A binder for this site on a DUF7673 domain-containing protein, from an unclassified Phenylobacterium, faces a mixed surface. Its helices display alanine, valine, leucine and isoleucine next to lysine, arginine and glutamate, so any partner has to deal with both hydrocarbon and charge.

The target sequence: MDEETKIALARLVALASEDTSGSRVAANFLLAWWNAAELGGFDPTEMWLLDELAVRDLLQVASFIGRNNVYPDALIGREAILGLIARWRGRVTAD

The starting design, a 113-residue nanobody: DVQLQASGGGSVQAGGSLRLSCVASQNISDTVIMGWYRQVPGSQRERVALIYSDFEDYAGSVEGRFTISRDNAKNSIYLQMNNLKPEDSAVYYCRALAGGEYWGQGTQVTVSS

The two are predicted to dock like this:
Amino acid sequence: MDEETKIALARLVALASEDTSGSRVAANFLLAWWNAAELGGFDPTEMWLLDELAVRDLLQVASFIGRNNVYPDALIGREAILGLIARWRGRVTAD
Amino acid sequence: DVQLQASGGGSVQAGGSLRLSCVASQNISDTVIMGWYRQVPGSQRERVALIYSDFEDYAGSVEGRFTISRDNAKNSIYLQMNNLKPEDSAVYYCRALAGGEYWGQGTQVTVSS
């Protein structure tokens, strides 16, 4: 993963760790990437709630996803994903 | 539940340095999102820095001056704060986002001009 994409992913995760409407959109994107079937898909019109930098970061990461068959837990780790699930989908088991 | 204990605050002159420490009550995976936040009275808490896996994130106002780090052997994260400014004066909190949201008690940082 190149440095530009790593920085964009880090900012997107930081946004998802907060409690704003943009945070919800960032989390919806990240969780759909991990498991859309269980956690919900991503509605592209939700990007209208993001500021321009967050949109650029999301699109940078989406471009990476389109070119690399890797899930986010292989990049940011399982516990980061479980933390975002707990925050935005309620309590889930880590089994 | 995770208990977090923050320490290392104090008073310094502008341009000075401080190092904050946050120790967890138990082992926390290095992929748990952990970080530092700060708050002045009457304002919302703001993110300062996050660390998880091999990722770090910084608020723009502190980038280049602050460094977050982790010592897994001590179940601790740190915030090295260099070139401190009066605007950095706040209560600093550590946070872990693991299965739940956990906060330490604050540690006061006061930077005088």

All structures here are modeled, so read every effect on binding as a prediction, not a measurement. Numbering runs sequentially along each chain and follows no antibody scheme.

At the start, the binder's CDR1 loop lies against target G77, E79, A80 and L84. CDR2 covers the target's first helix along with L75 and I76, CDR3 reaches S17, G83 and R87, and the framework meets A14 and E18. Each variant is made from the running best and compared with it.

Can you tell whether T31S/V32T/S53N affects binding? Binder T31 rests on target G77 and hydrogen-bonds to the backbone of E79 and A80. Binder V32 touches target E79, and binder S53 touches target I76.

Prediction: It seems to. Binding improves, and this variant becomes the running best. S31 keeps the threonine's contacts, T32 only grazes E79, and N53 holds on to I76 while adding a hydrogen bond to the target's L75 backbone. That bond may help, but the three mutations are not tested separately.

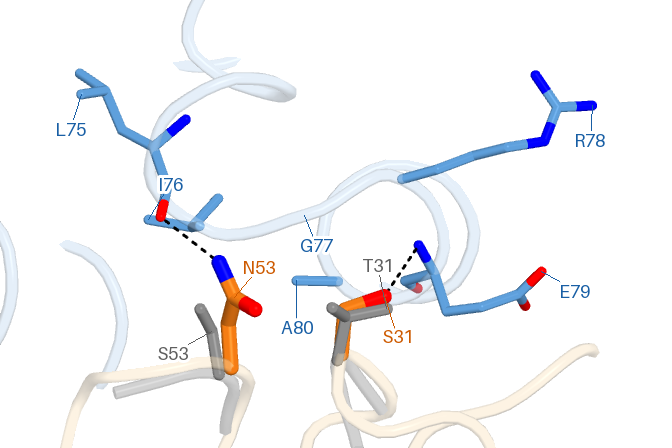
T31S and S53N beside target L75 to A80, with old side chains in gray, new ones in orange and target residues in blue. Dashes in these pictures mark polar contacts in a single prediction; the text counts only contacts that most of the models share.

Consider S31Q/Y52L/F55I. Binder S31 meets target G77, E79 and A80. In CDR2, Y52 lies on target V13 and I76, while F55 spans target M1, K6, L9, A10, L75 and I76. Do the mutations raise, lower or preserve binding?

Prediction: They lower it sharply. Q31 bonds to the target backbone at R78 instead of E79, L52 trades V13 for A80, and I55 reaches only A10. Losing two aromatic rings probably leaves the nonpolar patch poorly covered, though Q31 may share the blame.

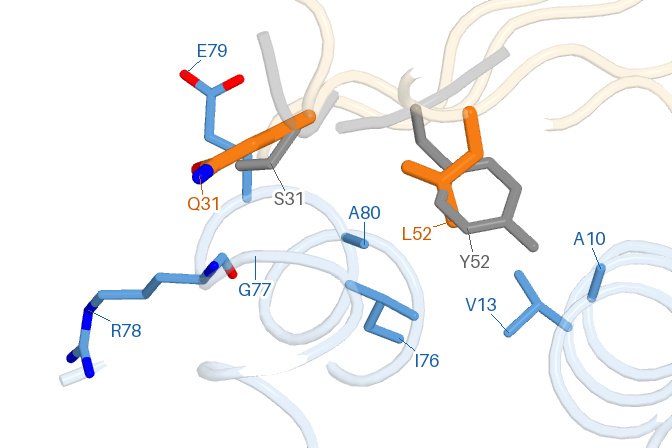
S31Q and Y52L with target A10, V13 and I76 to A80.

Is Y52D, which replaces the binder ring lying on target V13 and I76, worse at binding than the running best?

Prediction: Yes, far worse. The model finds no reliable placement for the binder. A likely cause is that aspartate brings a water-loving charge to a surface offering mainly hydrocarbon.

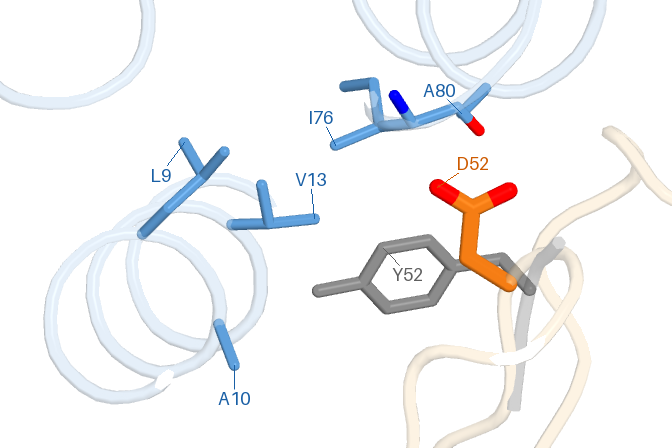
Y52D laid onto the earlier design's pose, near target A10, V13 and I76.

Binder S31 sits against target G77 and the backbone of E79 and A80. How would you describe the impact of S31R on binding?

Prediction: Strongly negative, most likely. No trustworthy complex emerges. Arginine may simply be too long for a spot where the two backbones come within hydrogen-bonding distance.

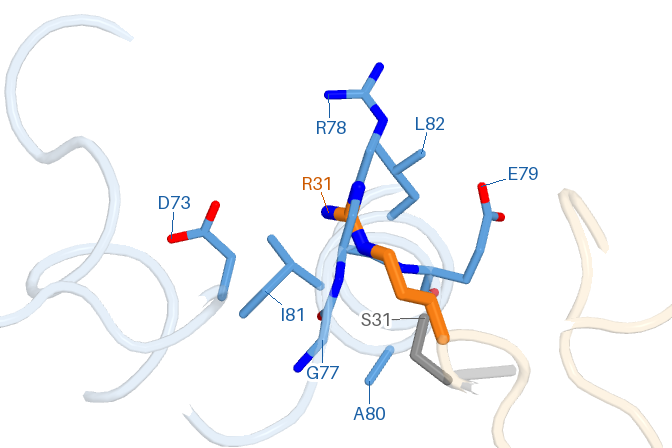
S31R laid onto the earlier design's pose, near target D73 and G77 to L82.

Binder L50, in CDR2, rests on target A14. Does L50K affect how the nanobody binds?

Prediction: It seems to, and binding weakens greatly. The bound arrangement becomes uncertain. Alanine's methyl group cannot compensate a lysine for shedding water, which may explain the loss.

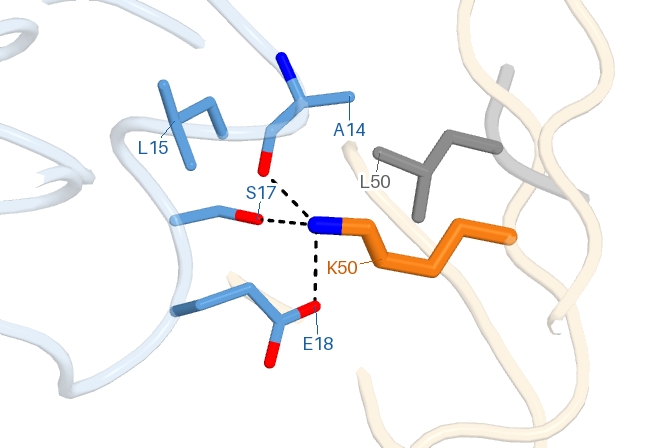
L50K near target A14, L15, S17 and E18.

Consider F55H, at the binder ring that touches target M1, K6, L9, A10, L75 and I76. Does it raise, lower or preserve binding?

Prediction: It lowers it. H55 retains only A10, and binder N53 loses its bond to L75. New contacts elsewhere, including a salt bridge from binder D1 to target R91, do not make up the difference. The smaller, more polar ring seems less able to fill this site.

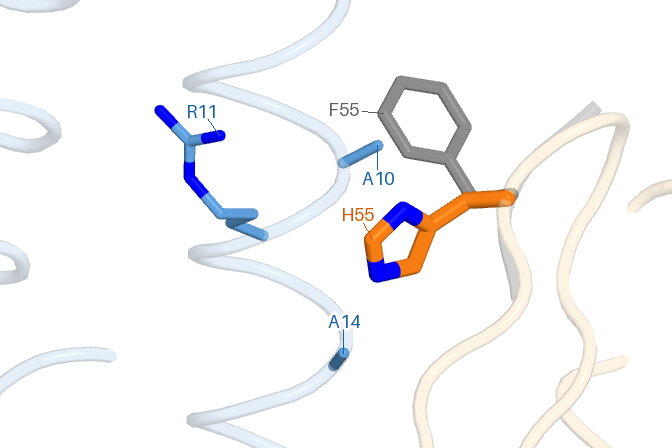
F55H with target A10, R11 and A14, the old binder laid onto the new pose.

Is S31N/I33L/E56Q worse at binding than the running best? Binder S31 contacts target G77, E79 and A80, binder I33 lies on target A80 and L84, and binder E56 just brushes target A10.

Prediction: Yes, much worse. The model is too unsure of the complex to assign new contacts. A larger residue at 31 or different branching at 33 could disturb CDR1, but no single mutation can be held responsible.

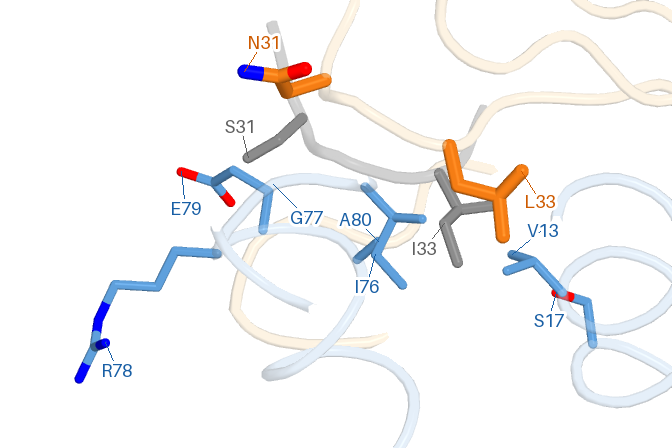
S31N and I33L with target V13, S17 and I76 to A80.

How would you describe the impact of L50P, which puts proline where the binder meets target A14?

Prediction: Very negative, most likely. P50 makes no consistent contact with the target. Binder R47 also leaves A14, and binder S31 loses its bond to the target's E79 backbone. Proline lacks both leucine's reach and a backbone NH, so it may distort the strand as well as vacate the contact.

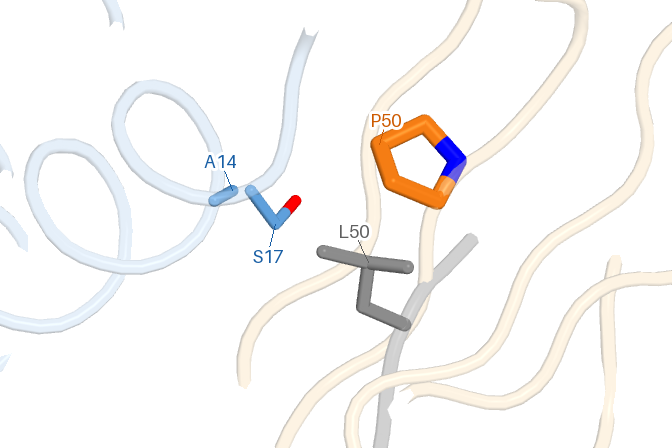
L50P beside target A14 and S17.

Binder D57, in CDR2, touches target A14 alone. Can you tell whether D57E affects binding?

Prediction: It appears to. Binding improves, and E57 joins the running best. The side chain now lies against target A10 and R11 as well as A14. One extra methylene probably lets it cover more of the helix with the same charge, although no salt bridge to R11 is seen.

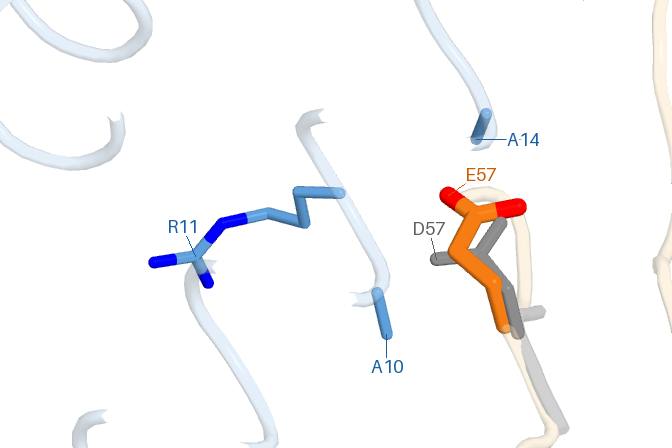
D57E with target A10, R11 and A14.

Consider R95H in CDR3. Binder R95 hydrogen-bonds to the backbone of target S17, but also sits near the like charge of target R87. Does the mutation raise, lower or preserve binding?

Prediction: It lowers it substantially. H95 loses the S17 bond and scarcely reaches R87. Binder R47 gains hydrogen bonds to target A14 and S17, while binder Y37 loses its own to target E18. Arginine's reach is apparently worth more than any relief from repulsion.

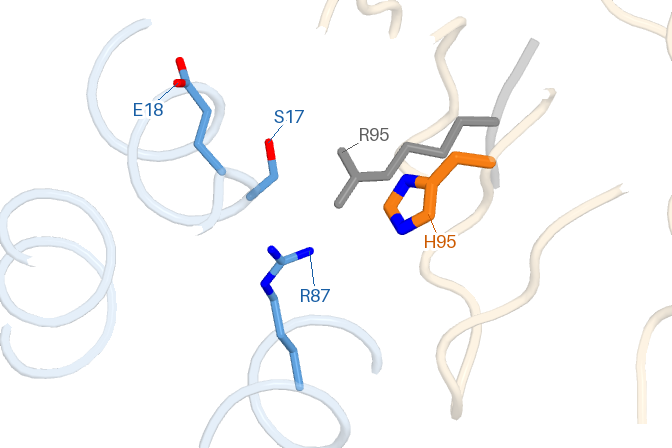
R95H with target S17, E18 and R87.

Binder E101, also in CDR3, forms a salt bridge with target R87. Is the E101V variant worse at binding than the running best?

Prediction: Yes, worse. V101 makes only glancing contact with R87, and the other contacts hold. The missing charge pair is the simplest explanation.

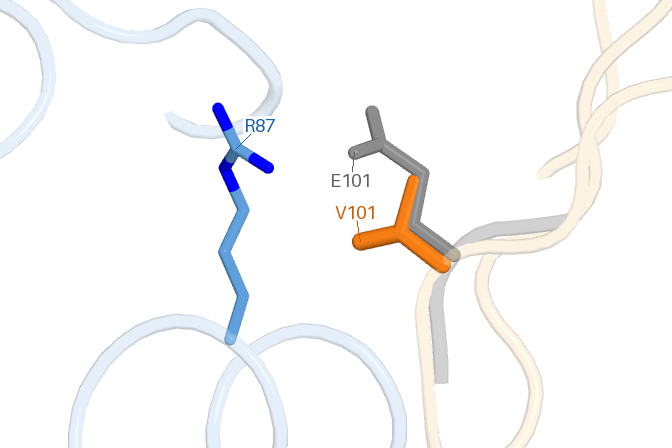
E101V beside target R87.

Binder L97 leans on target S17. How would you describe the impact of L97H on binding?

Prediction: Heavily negative, most likely. H97 touches target V13, A14 and S17 and hydrogen-bonds to the serine, but the binder shifts, and its S31 loses the G77 contact and the E79 backbone bond. The local gains seem to come at the expense of how CDR1 is seated.

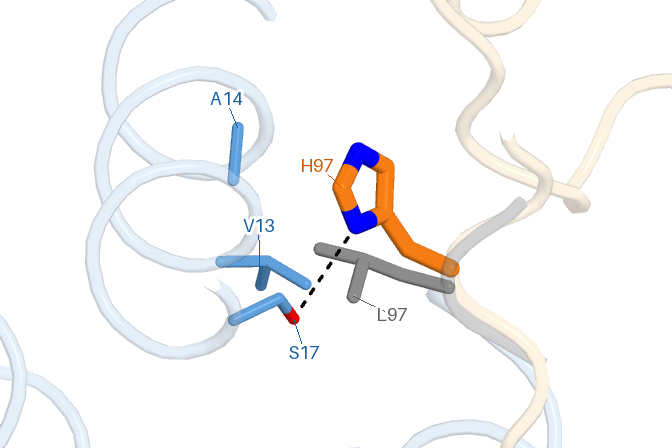
L97H with target V13, A14 and S17, the old binder laid onto the new pose.

Does F55E/G99L/G100W affect binding? Binder F55 occupies the patch around target L9, A10, L75 and I76, while the two CDR3 glycines only skim target A86.

Prediction: It seems to, with binding much weaker and no dependable model of the complex. A carboxylate in the nonpolar patch is one plausible cause. Bulky replacements for flexible glycines are another, and this variant cannot distinguish them.

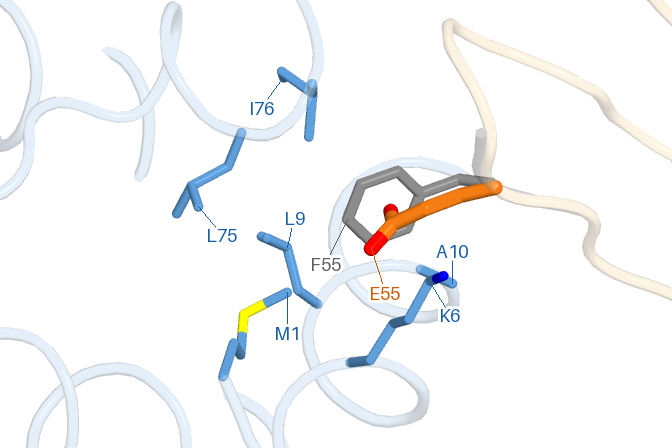
F55E laid onto the earlier design's pose, among target M1, K6, L9, A10, L75 and I76.

Consider I33F, at the CDR1 residue resting on target A80 and L84. Does it raise, lower or preserve binding?

Prediction: It lowers it severely. The binder cannot be placed with confidence. Both side chains are hydrophobic, so the trouble is probably the size and shape of the ring.

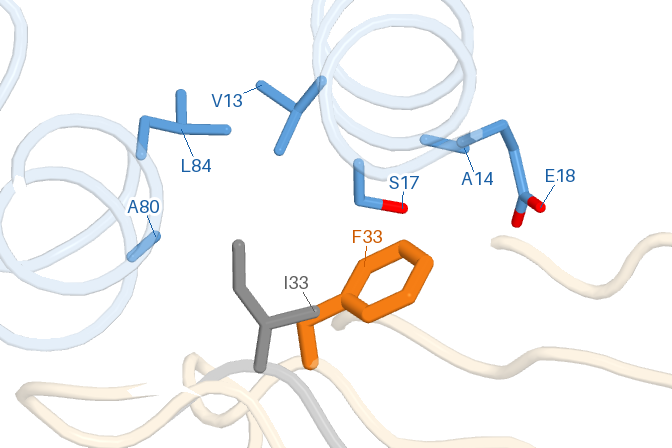
I33F near target V13, S17, A80 and L84.

Binder Y52 lies on target V13 and I76. Is Y52F, which removes only its hydroxyl, worse at binding than the running best?

Prediction: No, it is far better, and it becomes the running best. F52 keeps both contacts and adds target A10, while binder I33 now reaches V13. This site seems to suit a ring with no polar group to bury, a reading that also fits the aspartate and leucine variants.

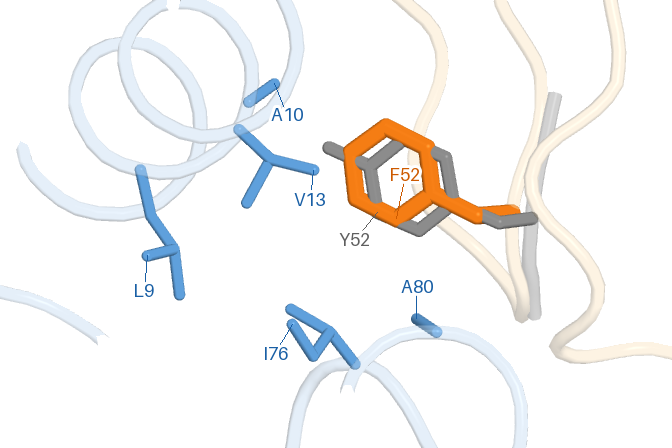
Y52F among target L9, A10, V13, I76 and A80.

How would you describe the impact of S31Y, where the binder's serine touches target G77 and bonds to the backbone of E79 and A80?

Prediction: Strongly negative, most likely. Y31 lies against G77 and E79 and keeps the backbone-to-backbone bond with A80, but the bond to E79 is gone. Tyrosine presumably holds its hydroxyl too far out to stand in for serine's.

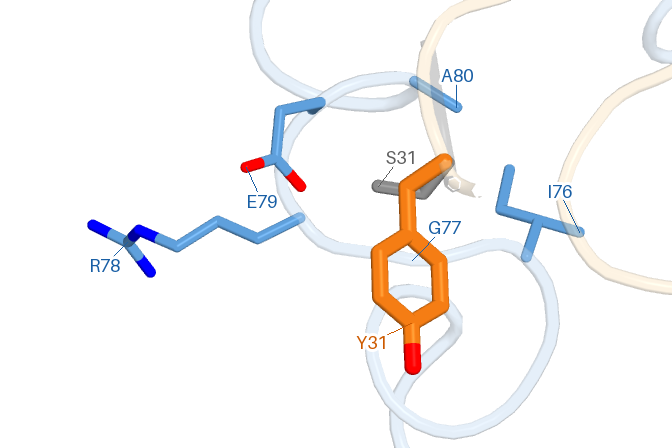
S31Y beside target I76 to A80.

Can you tell whether D54S/F55Y/L97P affects binding? Binder D54 makes a salt bridge and a backbone hydrogen bond with target K6. Binder F55 covers the patch around target L9 and L75, and binder L97 now touches target S17, G83 and R87.

Prediction: It appears to weaken binding greatly, leaving the complex ill defined. The removed charge, the added hydroxyl and a proline in CDR3 could each contribute, and their shares are unknown.

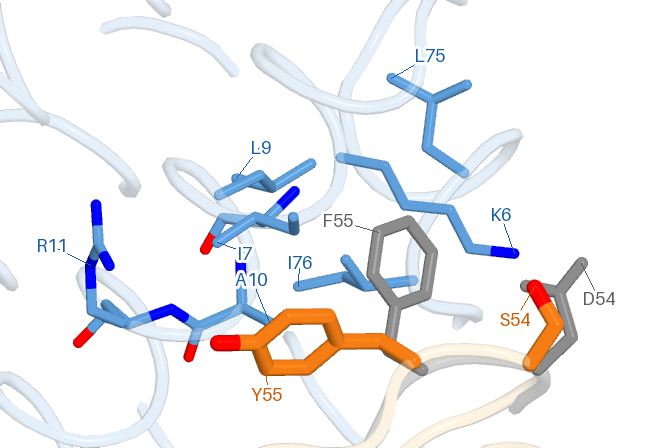
D54S and F55Y laid onto the earlier design's pose, near target K6, L9, A10, L75 and I76.

Consider I33L/R95V/G99E. Binder I33 contacts target V13, A80 and L84, binder R95 bonds to the target's S17 backbone, and binder G99 brushes target G83 and A86. Is binding raised, lowered or preserved?

Prediction: Lowered, by a wide margin. L33 only grazes V13, S17 and A80, V95 has no lasting contact, and E99 hardly meets A86. Binder L97 also slips off S17. The loss probably reflects loosening in both CDR1 and CDR3.

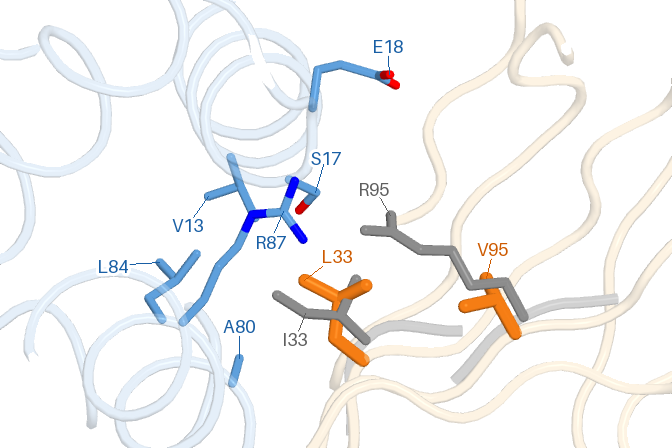
I33L and R95V with target V13, S17, E18, A80, L84 and R87.

Is S31L worse at binding than the running best? The binder's serine still rests on target G77 and bonds to the backbone of E79 and A80.

Prediction: Yes, far worse. Like tyrosine, L31 touches G77 and E79 and preserves the A80 bond while losing the one to E79. This again suggests that added bulk cannot replace a short hydrogen-bonding side chain here.

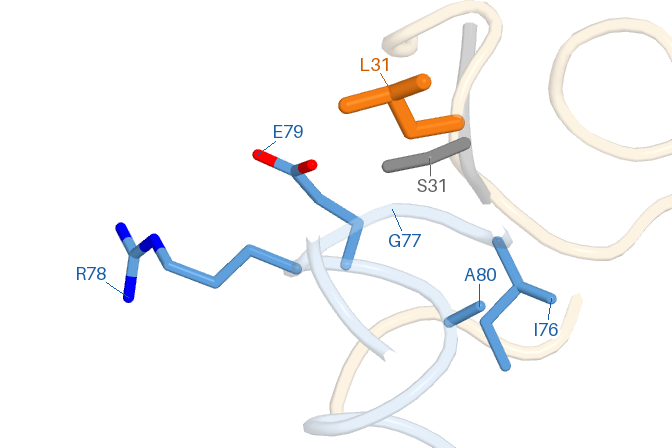
S31L beside target I76 to A80.

The best design overall carries T31S/V32T/Y52F/S53N/D57E. It is predicted to bind far better than the starting nanobody, and its interface is modeled with confidence.

Its sequence: DVQLQASGGGSVQAGGSLRLSCVASQNISDSTIMGWYRQVPGSQRERVALIFNDFEEYAGSVEGRFTISRDNAKNSIYLQMNNLKPEDSAVYYCRALAGGEYWGQGTQVTVSS

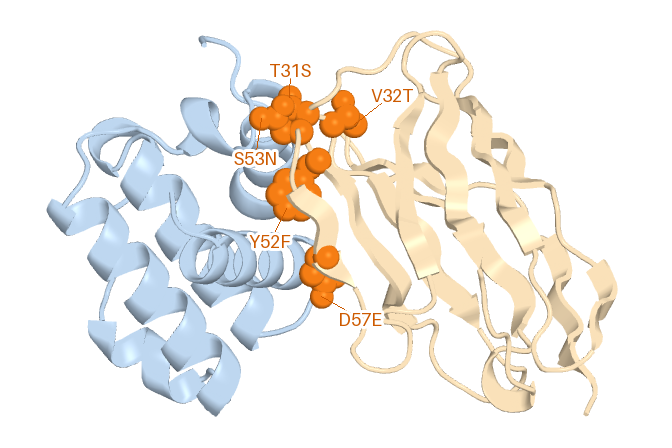
The whole final complex, with the target in pale blue, the binder in pale orange and side chains that differ from the start as orange spheres.

For this target, the predictions favor a well-fitted nonpolar center. Binder positions 52 and 55 do best with phenylalanine, together covering target L9, A10, V13, L75 and I76. Beside them, the models prefer leucine at binder position 50 against target A14, and isoleucine at binder position 33 against target V13, A80 and L84.

Around that center, they favor polar side chains of suitable length. On the binder, these are a small hydroxyl-bearing residue at 31 for the target's E79 backbone, glutamate at 57 along the first helix, arginine at 95 for the target's S17 backbone, and glutamate at 101 for target R87. The final model also pairs binder N53 with target L75, binder D54 with target K6, and framework Y37 and R47 with target E18, though none of these is tested alone.

The predictions argue against charged or polar side chains at binder positions 50, 52 and 55, extra bulk at 31 or 33, and proline at 50. They also caution against gaining local contacts, as histidine does at 97, at the cost of shifting the rest of the interface.